# Antibody recognition of a ferredoxin

The target was a ferredoxin from Actinomycetes.

Target sequence (residues unprefixed): MARWSLEVDRDTCVGSGMCVSIAPDHFRLDAGTAEPVDGSVDPDDAVLEAAESCPMEAILVRDAAGERLAPEL

Starting antibody Fv (H: for heavy, L: for light, each chain numbered sequentially): VH: QVQLQQSGAELVKPGASVKLSCTPSGFTSDKYSIQWVKQRPEQGLEWIGRILPKKGSTKYDPKFQGKATITADTSSNTAYLQLSSLTSEDTAVYYCASNDLSIGSGLALEYWGQGTTVTVSS VL: DIEMTQSPSSLGVSVGEKVTMSCKSSQNLLKDDDGRYVLAWYQQKPGQSPKLLIYWASTRASGVPDRFTGTGSGTDFTLTISSVKAEDLAVYYCQQNLRNRYTFGAGTKLELK

Co-folded model of the target and the binder:
């Protein structure tokens, strides 16, 4: 099963906690900003939803080939 | 206090283009959005799209793809809405709106500009 | 995409009346496990820009009088004005912003009976 990569731009993140609420298995708050629990994850729609819902677009999700899955351009 | 100052009224001919501006002031960081909203006479509000000036990234309502282009110039601290191939359907008031994302609450549009009237006449 | 349906389209009132107006979304607007719904209400008086009244379905924006109350969940939301004042005569719009995409309802016009 091909895994996805998660990145959070912590300098851009506003620390709303929204991604933790949407995808609690994949994000945690640290010092007021979000970070991935694991930068490599099994495919999960909650991860895509979190990335699409981030108001500053601080979350980047790529497939196993490195292609952007979220947020959409 | 945040304010959004919009450019003045435009009277334009069909087929032309127009570029409207929105200059925010009073934000304490670069973590805000600029949204554009159309309101035709006696009609409701339609979301056109938004830009994140910090990143330059945009999102559009599909019905405005190809009609509207949203840009920002960080050196002048100004966002722009360009409307192309104008028709009578583009006659409307155009608002810019925003909120301050750095204070961590509400994605709703707390701040609104005064609106710019565009009139397309033949 | 997400459609927002407001009813009624207009409503005649007298000063001092309690009024309610409805906003329904085509999708559930639940944002997170805390029960926050990405639903806002705006007031627009004649000749003015819209003004934010309510966000997260039920939180009043700064300076908004407590006679304005937002309620609802899921897809069904209500704005209530407990005792209408003359200054409340306006068009009221609901709006969702799930996934950073915004949709407004068509509005409910509050006017003198």
């Amino acid at each position: 099963m091909a895994r996805w990569s998660l990145e959070v731009d912590r300098d851009t993140c506003v620390g709303s906690g929204m991604c933790v609420s949407i995808a609690p298995d994949h994000f945690r708050l640290d010092a007021g900003t979000a970070e991935p629990v694991d930068g490599s994850v099994d495919p999960d729609d909650a991860v895509l939803e979190a990335a699409e819902s981030c108001p500053m677009e601080a979350i980047l999700v790529r497939d196993a080939a490195g292609e952007r899955l979220a947020p959409e351009l | 206090q945040v304010q959004l100052q919009q450019s003045g009224a435009e009277l334009v001919k069909p087929g032309a283009s127009v570029k409207l501006s929105c200059t925010p002031s009073g934000f304490t960081s670069d973590k805000y959005s600029i949204q554009w909203v159309k309101q035709r006479p006696e009609q409701g509000l339609e979301w056109i799209g938004r830009i994140l000036p910090k990143k330059g990234s945009t999102k559009y309502d599909p019905k405005f793809q190809g009609k509207a282009t949203i840009t920002a110039d960080t050196s002048s601290n100004t966002a722009y809405l360009q409307l192309s191939s104008l028709t009578s359907e583009d006659t409307a008031v155009y608002y810019c709106a925003s909120n301050d994302l750095s204070i961590g609450s509400g994605l709703a549009l707390e701040y609104w500009g005064q609106g710019t009237t565009v009139t397309v006449s033949s | 995409d997400i459609e927002m349906t407001q009813s009624p389209s207009s409503l005649g009132v007298s000063v001092g009346e309690k009024v309610t107006m409805s906003c329904k979304s085509s999708q559930n607007l639940l944002k997170d496990d805390d029960g926050r719904y990405v639903l806002a209400w705006y007031q627009q008086k004649p000749g003015q820009s819209p003004k934010l009244l309510i966000y997260w379905a039920s939180t009043r924006a700064s300076g908004v009088p407590d006679r304005f109350t937002g309620t609802g969940s899921g897809t069904d939301f209500t704005l209530t004005i407990s005792s209408v004042k003359a200054e409340d005569l306006a068009v009221y719009y609901c709006q969702q912003n799930l996934r950073n995409r915004y949709t407004f309802g068509a509005g409910t016009k509050l006017e003198l009976k």

All structures and binding outcomes described here were computed predictions, with none measured in the laboratory.

## 1. H:K54I/L:R99G

H:Lys54 in CDR-H2 rested against Met56, while L:Arg99 in CDR-L3 lay along Glu49 and Glu52, forming a salt bridge with Glu49. With isoleucine and glycine in their places, the modelled interface deteriorated, and the starting design was kept.

Both new residues only grazed the target, and H:Lys31 lost its hydrogen bond to the Cys13 backbone. Reduced packing was the likely cost.

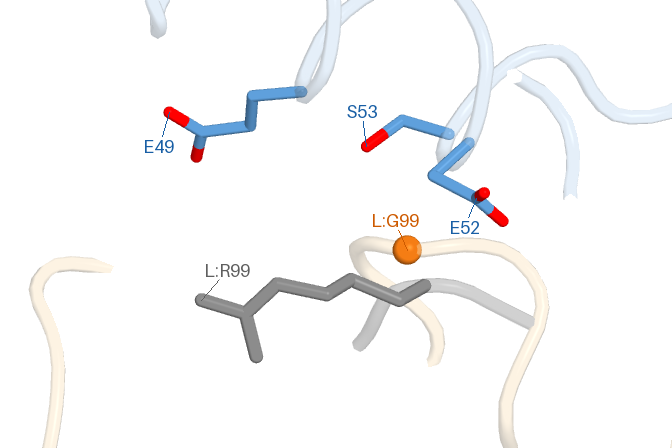
L:R99G beside Glu49, Glu52 and Ser53, with the old residue gray, the new one orange and the target's residues blue. Dashes in these pictures mark polar contacts in a single prediction; the text follows the consensus of the predictions, so the two can differ.

## 2. L:D32M/L:D33I

Two CDR-L1 aspartates became hydrophobic: L:Asp32 had brushed Met18 and Ser21, and L:Asp33 only Ser21. The modelled interaction got stronger, making this the best design so far.

L:Met32 settled against Gly17 and Met18, and L:Ile33 against Val20 and Ser21, its backbone hydrogen-bonding to Ser21. Met18 exchanged contact with L:Lys31 for H:Leu107 and L:Leu30, which also reached Ile22. This largely nonpolar patch probably suited hydrophobic side chains better than paired carboxylates.

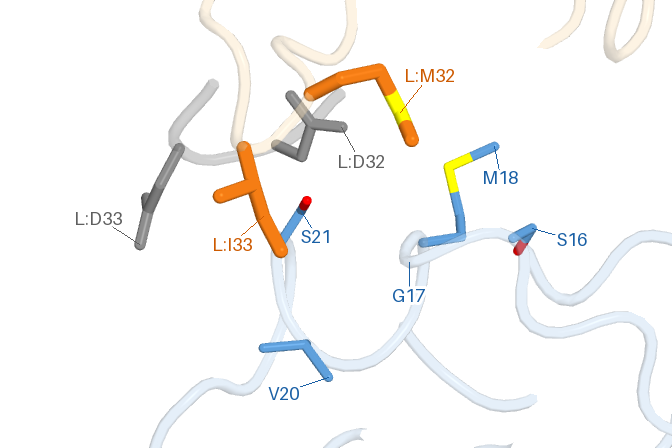
L:D32M/L:D33I near Gly17, Met18, Val20 and Ser21, with the old binder superimposed on the new pose.

## 3. H:K54L/L:R99G

In the step 2 design, H:Lys54 paired with Asp11 and touched Thr12 and Met56, while L:Arg99 still engaged Glu49 and Glu52. Leucine and glycine made the modelled interaction weaker.

H:Leu54 retained only Met56, L:Gly99 scarcely reached the target, and Met18 lost H:Leu107 and L:Leu30. Removing the side chain that covered Glu52 may have contributed.

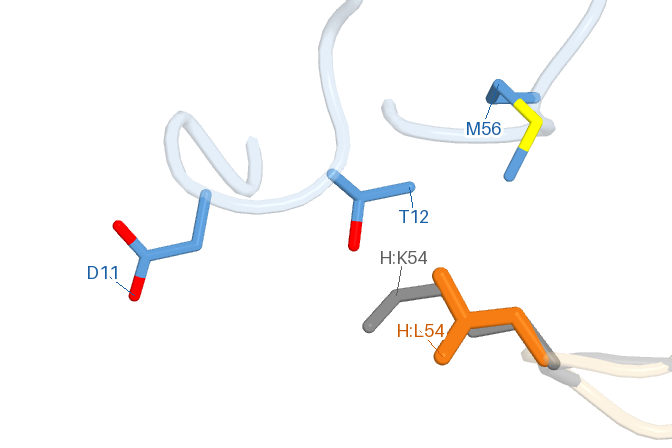
H:K54L with Asp11, Thr12 and Met56.

## 4. L:M32D/L:R99G

L:Met32, which covered Gly17 and Met18, reverted to aspartate, and L:Arg99, the partner of Glu49 and Glu52, became glycine. The modelled interface deteriorated relative to step 2.

Both positions kept only glancing contacts. CDR-L1 rearranged, bringing L:Val38 to Met18 and L:Ile33 to Leu29, but apparently this did not offset the losses.

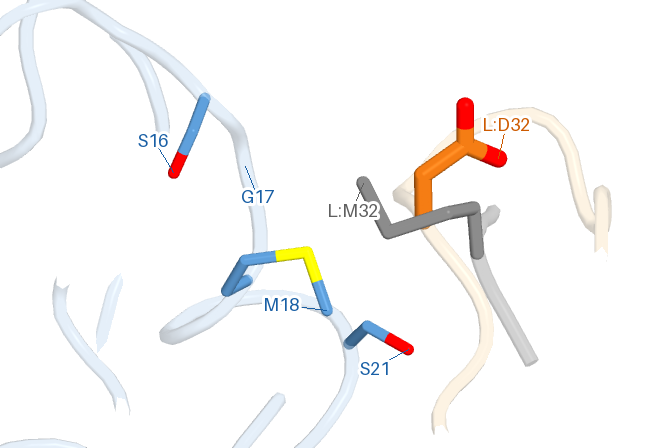
L:M32D near Gly17, Met18 and Ser21.

## 5. H:Y32I/L:R99T

Isoleucine replaced H:Tyr32 in CDR-H1, at the fringe of Met56, and threonine replaced L:Arg99 beside Glu49 and Glu52. The modelled interaction got weaker.

H:Ile32 remained peripheral, and L:Thr99 merely brushed Glu52. The clearer change was in the light chain, suggesting that threonine was too short to cover this surface.

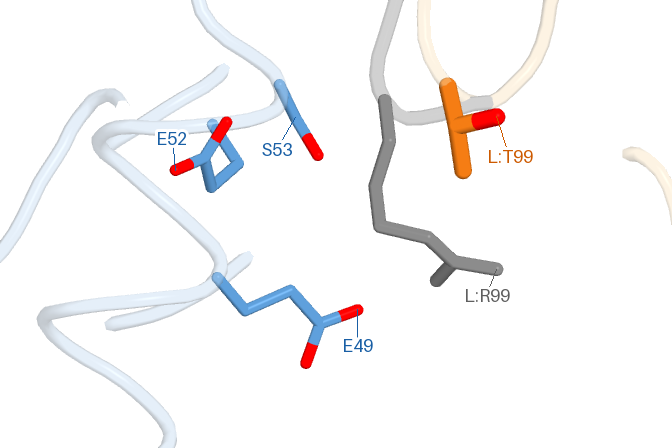
L:R99T with Glu49, Glu52 and Ser53.

## 6. H:K54L/H:I103R/L:R99G

This step changed H:Lys54, which met Asp11, Thr12 and Met56, and L:Arg99, which met Glu49 and Glu52, along with H:Ile103, a CDR-H3 residue without lasting target contact. The modelled interface deteriorated.

H:Leu54 touched Met56, and H:Arg103 found no stable partner. New interactions, including a hydrogen bond from the L:Gly99 backbone to Ser53, seemingly could not replace the lost side-chain contacts.

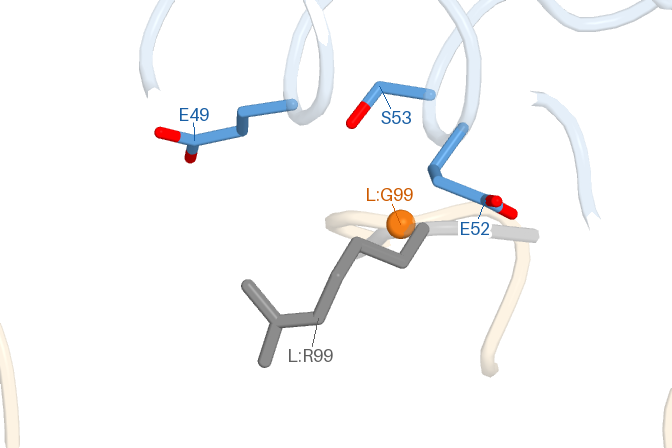
L:R99G near Glu49, Glu52 and Ser53.

## 7. H:L101I/L:R99P

H:Leu101 in CDR-H3, lying over Pro55 and Met56, became isoleucine, and L:Arg99, over Glu49 and Glu52, became proline. A weaker modelled interaction followed.

H:Ile101 added Val14 to its contacts, while L:Pro99 left the glutamates for Met18, Ser53 and Pro55. L:Leu30 lost Met18 and Ile22. Proline's constrained backbone may have disturbed the fit of the light-chain loops.

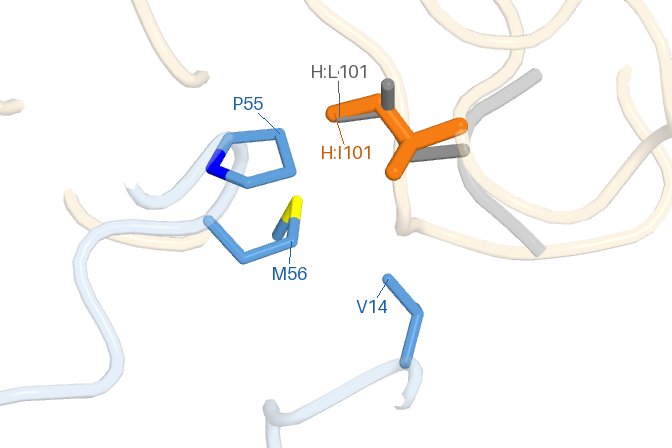
H:L101I among Val14, Pro55 and Met56.

## 8. L:I33Y/L:N100F

Aromatic residues replaced L:Ile33, which sat on Val20 and Ser21, and L:Asn100 in CDR-L3, which hydrogen-bonded to the backbone of Glu52 and Cys54. The modelled interface deteriorated.

L:Tyr33 kept the backbone bond to Ser21 but leaned on Gly17 and Leu29, and L:Phe100 met Pro55. A phenyl ring cannot reproduce an amide's hydrogen bonds, a plausible source of the decline.

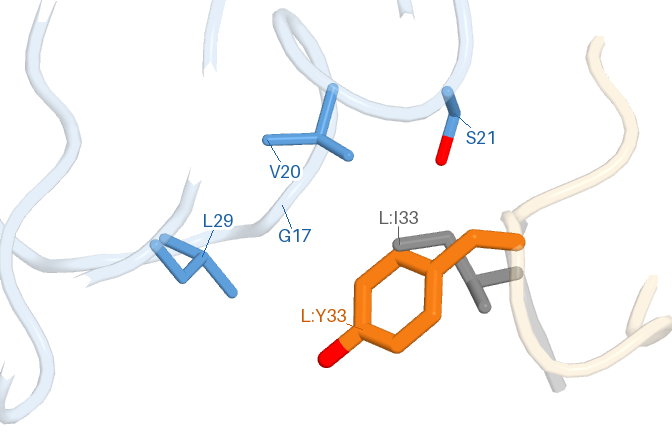
L:I33Y with Gly17, Val20, Ser21 and Leu29.

## 9. H:K31Y/H:K54Y/H:T58K

H:Lys31 in CDR-H1 hydrogen-bonded to the backbone of Asp11 and Cys13 and lay across Thr12, Val14 and Met56. H:Lys54 paired with Asp11, whereas H:Thr58 in CDR-H2 had no regular partner. When all three were mutated, the modelled interaction got weaker.

H:Tyr31 kept only Thr12 and Met56, H:Tyr54 bonded to the Met56 backbone, and H:Lys58 stayed unengaged. The lost polar contacts around Asp11 probably mattered.

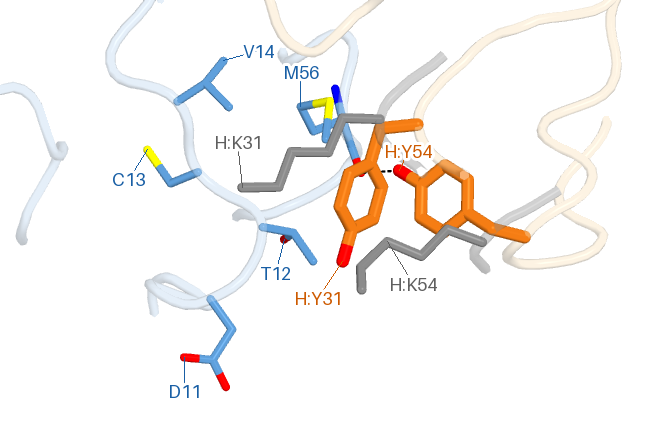
H:K31Y/H:K54Y beside Asp11, Thr12, Cys13, Val14 and Met56.

## 10. H:K59T/H:S102M

H:Lys59 in CDR-H2 formed a salt bridge with Glu52, and H:Ser102 in CDR-H3 skimmed Val14. With threonine and methionine there, the modelled interface deteriorated sharply.

No reliable binding geometry emerged. A lost charge pair or crowding near Val14 could have been responsible, but contacts could not settle the matter.

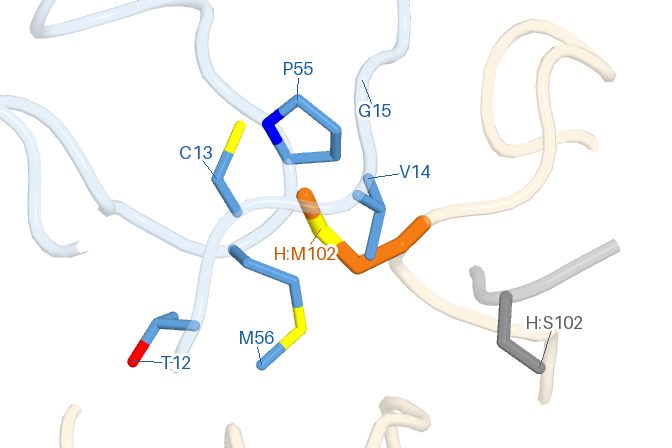
H:S102M near Val14, Pro55 and Met56, with the variant superimposed on the earlier design's pose.

## 11. H:S57G/L:R99K

Glycine replaced H:Ser57 in CDR-H2, a hydrogen-bond partner of Glu57, and lysine replaced L:Arg99 at Glu49 and Glu52. The modelled interaction got much weaker.

The antibody could not be placed with confidence. Losing the serine hydroxyl or the arginine's shape may have hurt, even though the positive charge was preserved.

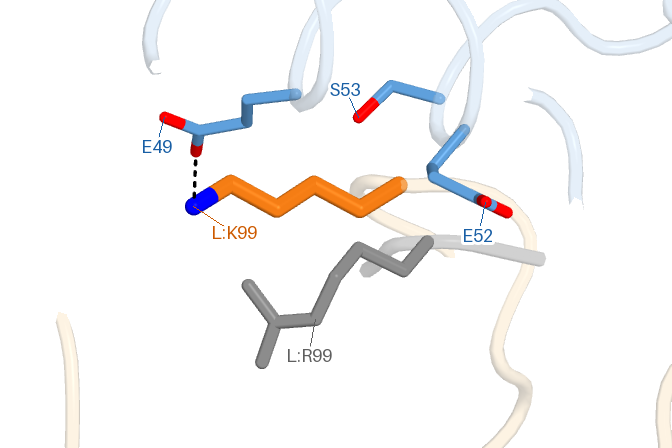
L:R99K with Glu49, Glu52 and Ser53.

## 12. H:R50I/H:L101G/L:N100D

These mutations altered H:Arg50 in CDR-H2, salt-bridged to Glu57; H:Leu101, resting on Pro55 and Met56; and L:Asn100, bonded to the Glu52 and Cys54 backbone. The modelled interface deteriorated greatly.

The resulting pose was too uncertain to interpret. Plausibly, it was costly to remove nonpolar packing while making the binder more negative opposite an acidic surface.

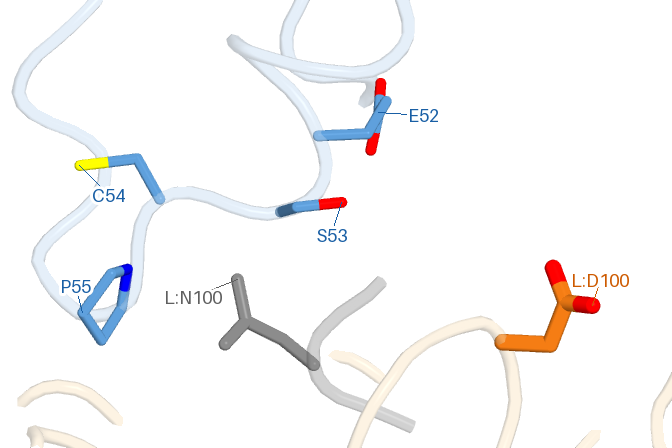
L:N100D near Glu52, Ser53, Cys54 and Pro55, with the variant overlaid on the earlier design's pose.

## 13. H:K54R/L:M32H

H:Lys54, next to Asp11, Thr12 and Met56, became arginine, and L:Met32, on Gly17 and Met18, became histidine. The modelled interaction weakened.

H:Arg54 hydrogen-bonded to Thr12 and retained its packing but lacked the salt bridge. L:His32 only grazed Ser21, and H:Leu107 lost Met18. The gain was apparently too small to balance these losses.

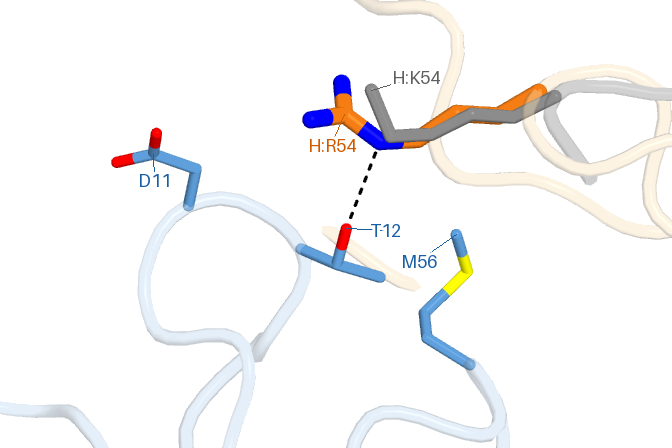
H:K54R beside Asp11, Thr12 and Met56.

## 14. H:L52F/L:R99K

H:Leu52 in CDR-H2, nestled against Met56 and Glu57, became phenylalanine, while L:Arg99 at Glu49 and Glu52 became lysine. The modelled interaction was far weaker.

There was no dependable pose to explain why. The ring may have been too bulky, although L:R99K, shared with step 11, was also suspect.

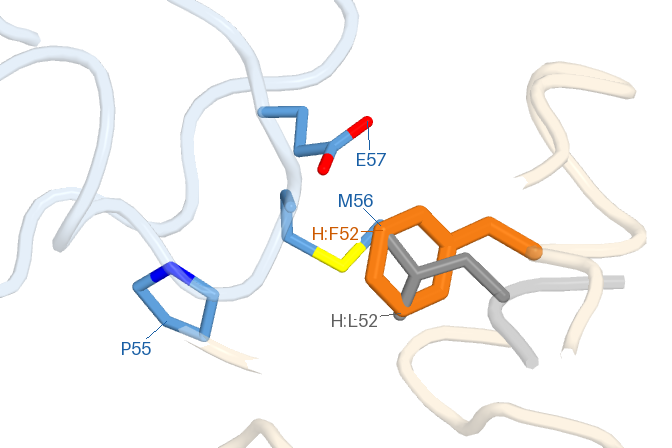
H:L52F with Pro55, Met56 and Glu57.

## 15. L:L30W/L:N100T

Tryptophan replaced L:Leu30 in CDR-L1, which touched Met18 and Ile22, and threonine replaced L:Asn100, which bonded to the Glu52 and Cys54 backbone. The modelled interface deteriorated severely, leaving step 2 as the best design so far.

The new contacts were uncertain. Excess bulk and loss of the amide were both possible causes.

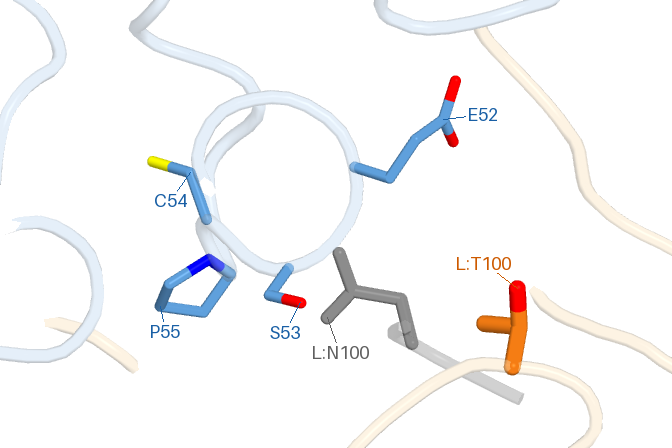
L:N100T near Glu52, Ser53, Cys54 and Pro55, with the variant placed on the earlier design's pose.

## 16. H:I103R/L:M32D/L:L98Y

H:Ile103 had no consistent partner, L:Met32 covered Gly17 and Met18, and L:Leu98 in CDR-L3 just reached Glu49. With arginine, aspartate and tyrosine respectively, the modelled interface improved, and all three were carried forward.

L:Tyr98 lay against Glu49 and hydrogen-bonded to it. L:Asp32 made only light contact and H:Arg103 none that lasted, but L:Val38 gained Met18 and the L:Lys31 backbone bonded to Ser21. Tyrosine's reach and hydroxyl offered the likeliest explanation, though that mutation was never tested alone.

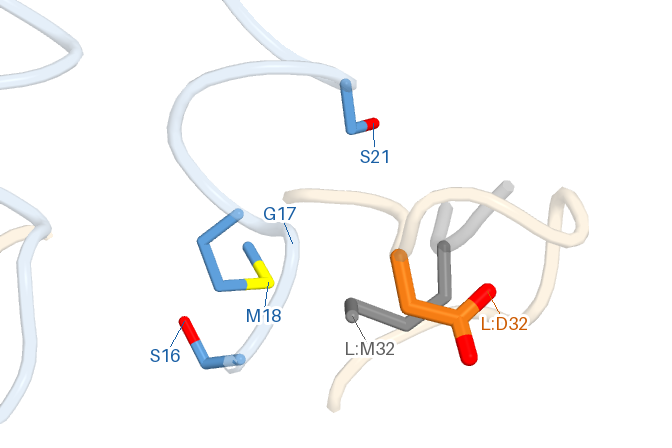
L:M32D beside Gly17, Met18 and Ser21.

## 17. H:K54L/L:R99L

In the step 16 design, H:Lys54 only skimmed Thr12 and Met56, while L:Arg99 still paired with Glu49 and lay on Glu52. With leucine at both positions, the modelled interaction got stronger, and this became the best design so far.

H:Leu54 fitted against Met56 and L:Leu99 against Glu52. The Glu49 salt bridge was thus dispensable here, perhaps because L:Tyr98 already engaged that residue and leucine preserved the Glu52 packing. Unlike in steps 3 and 6, H:Lys54 also had no salt bridge to lose.

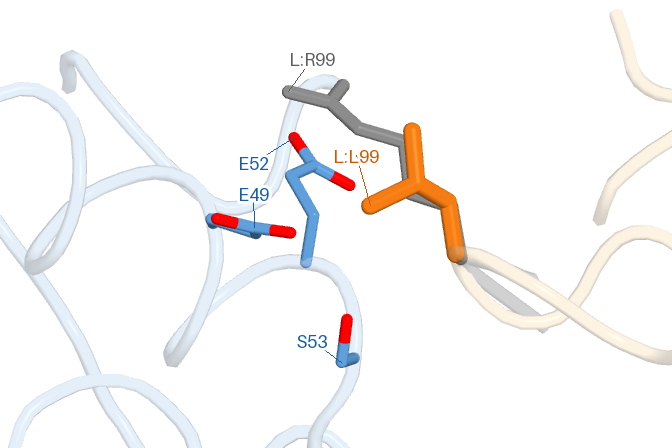
L:R99L with Glu49, Glu52 and Ser53.

## 18. H:S57E/H:L107F/L:V38G

H:Ser57 hydrogen-bonded to Glu57, H:Leu107 in CDR-H3 touched Pro55, and L:Val38 in CDR-L1 touched Met18. After their mutation, the modelled interface deteriorated, and the variant was dropped.

H:Glu57 pressed a negative charge against the target's Glu57, while H:Phe107 and L:Gly38 made no sustained contact. Repulsion and lost packing probably outweighed new bonds from H:Lys55 to Asp9 and Thr12.

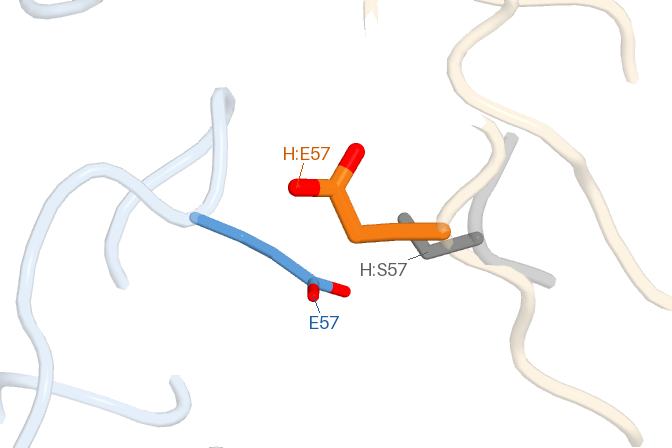
H:S57E opposite the target's Glu57.

## What the predictions favor

The best design overall came from step 17 and carried H:K54L/H:I103R/L:D33I/L:L98Y/L:R99L. Its modelled interface was confidently predicted and greatly improved over the start.

Final sequence: VH: QVQLQQSGAELVKPGASVKLSCTPSGFTSDKYSIQWVKQRPEQGLEWIGRILPLKGSTKYDPKFQGKATITADTSSNTAYLQLSSLTSEDTAVYYCASNDLSRGSGLALEYWGQGTTVTVSS VL: DIEMTQSPSSLGVSVGEKVTMSCKSSQNLLKDIDGRYVLAWYQQKPGQSPKLLIYWASTRASGVPDRFTGTGSGTDFTLTISSVKAEDLAVYYCQQNYLNRYTFGAGTKLELK

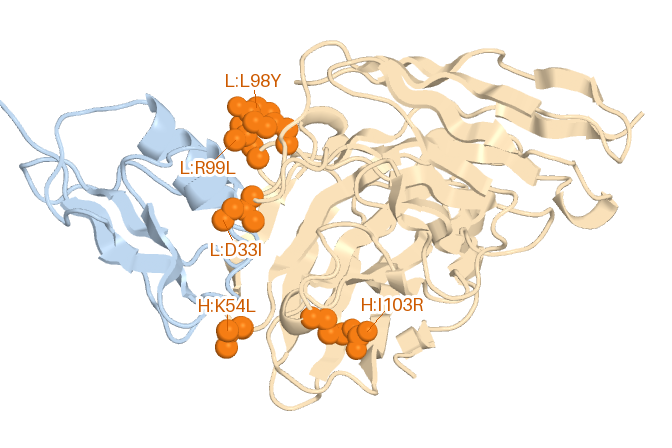
The final complex, with the target pale blue, the binder pale orange and side chains that differ from the start as orange spheres.

The predictions favor aliphatic side chains on two nonpolar patches. H:Leu52, H:Leu54, H:Leu101 and H:Leu107 covered the region of Val14, Pro55 and Met56, while L:Leu30, L:Ile33 and L:Val38 covered the stretch from Gly17 to Ile22.

At the acidic residues, they favor positive charges and hydrogen-bond donors: H:Arg50 and H:Ser57 for Glu57, H:Lys59 for Glu52, and L:Tyr98 for Glu49, with L:Leu99 supplying packing on Glu52. The target's exposed backbone was served by the polar side chains of H:Lys31, H:Lys55 and L:Asn100.

They disfavor glycine, threonine, proline or lysine at L:99, an acid facing Glu57, aromatic replacements for H:Leu52, H:Leu107 or L:Leu30, and removal of H:Lys31, H:Arg50, H:Ser57, H:Lys59 or L:Asn100. Because every step combined mutations, these preferences for individual positions remain inferences.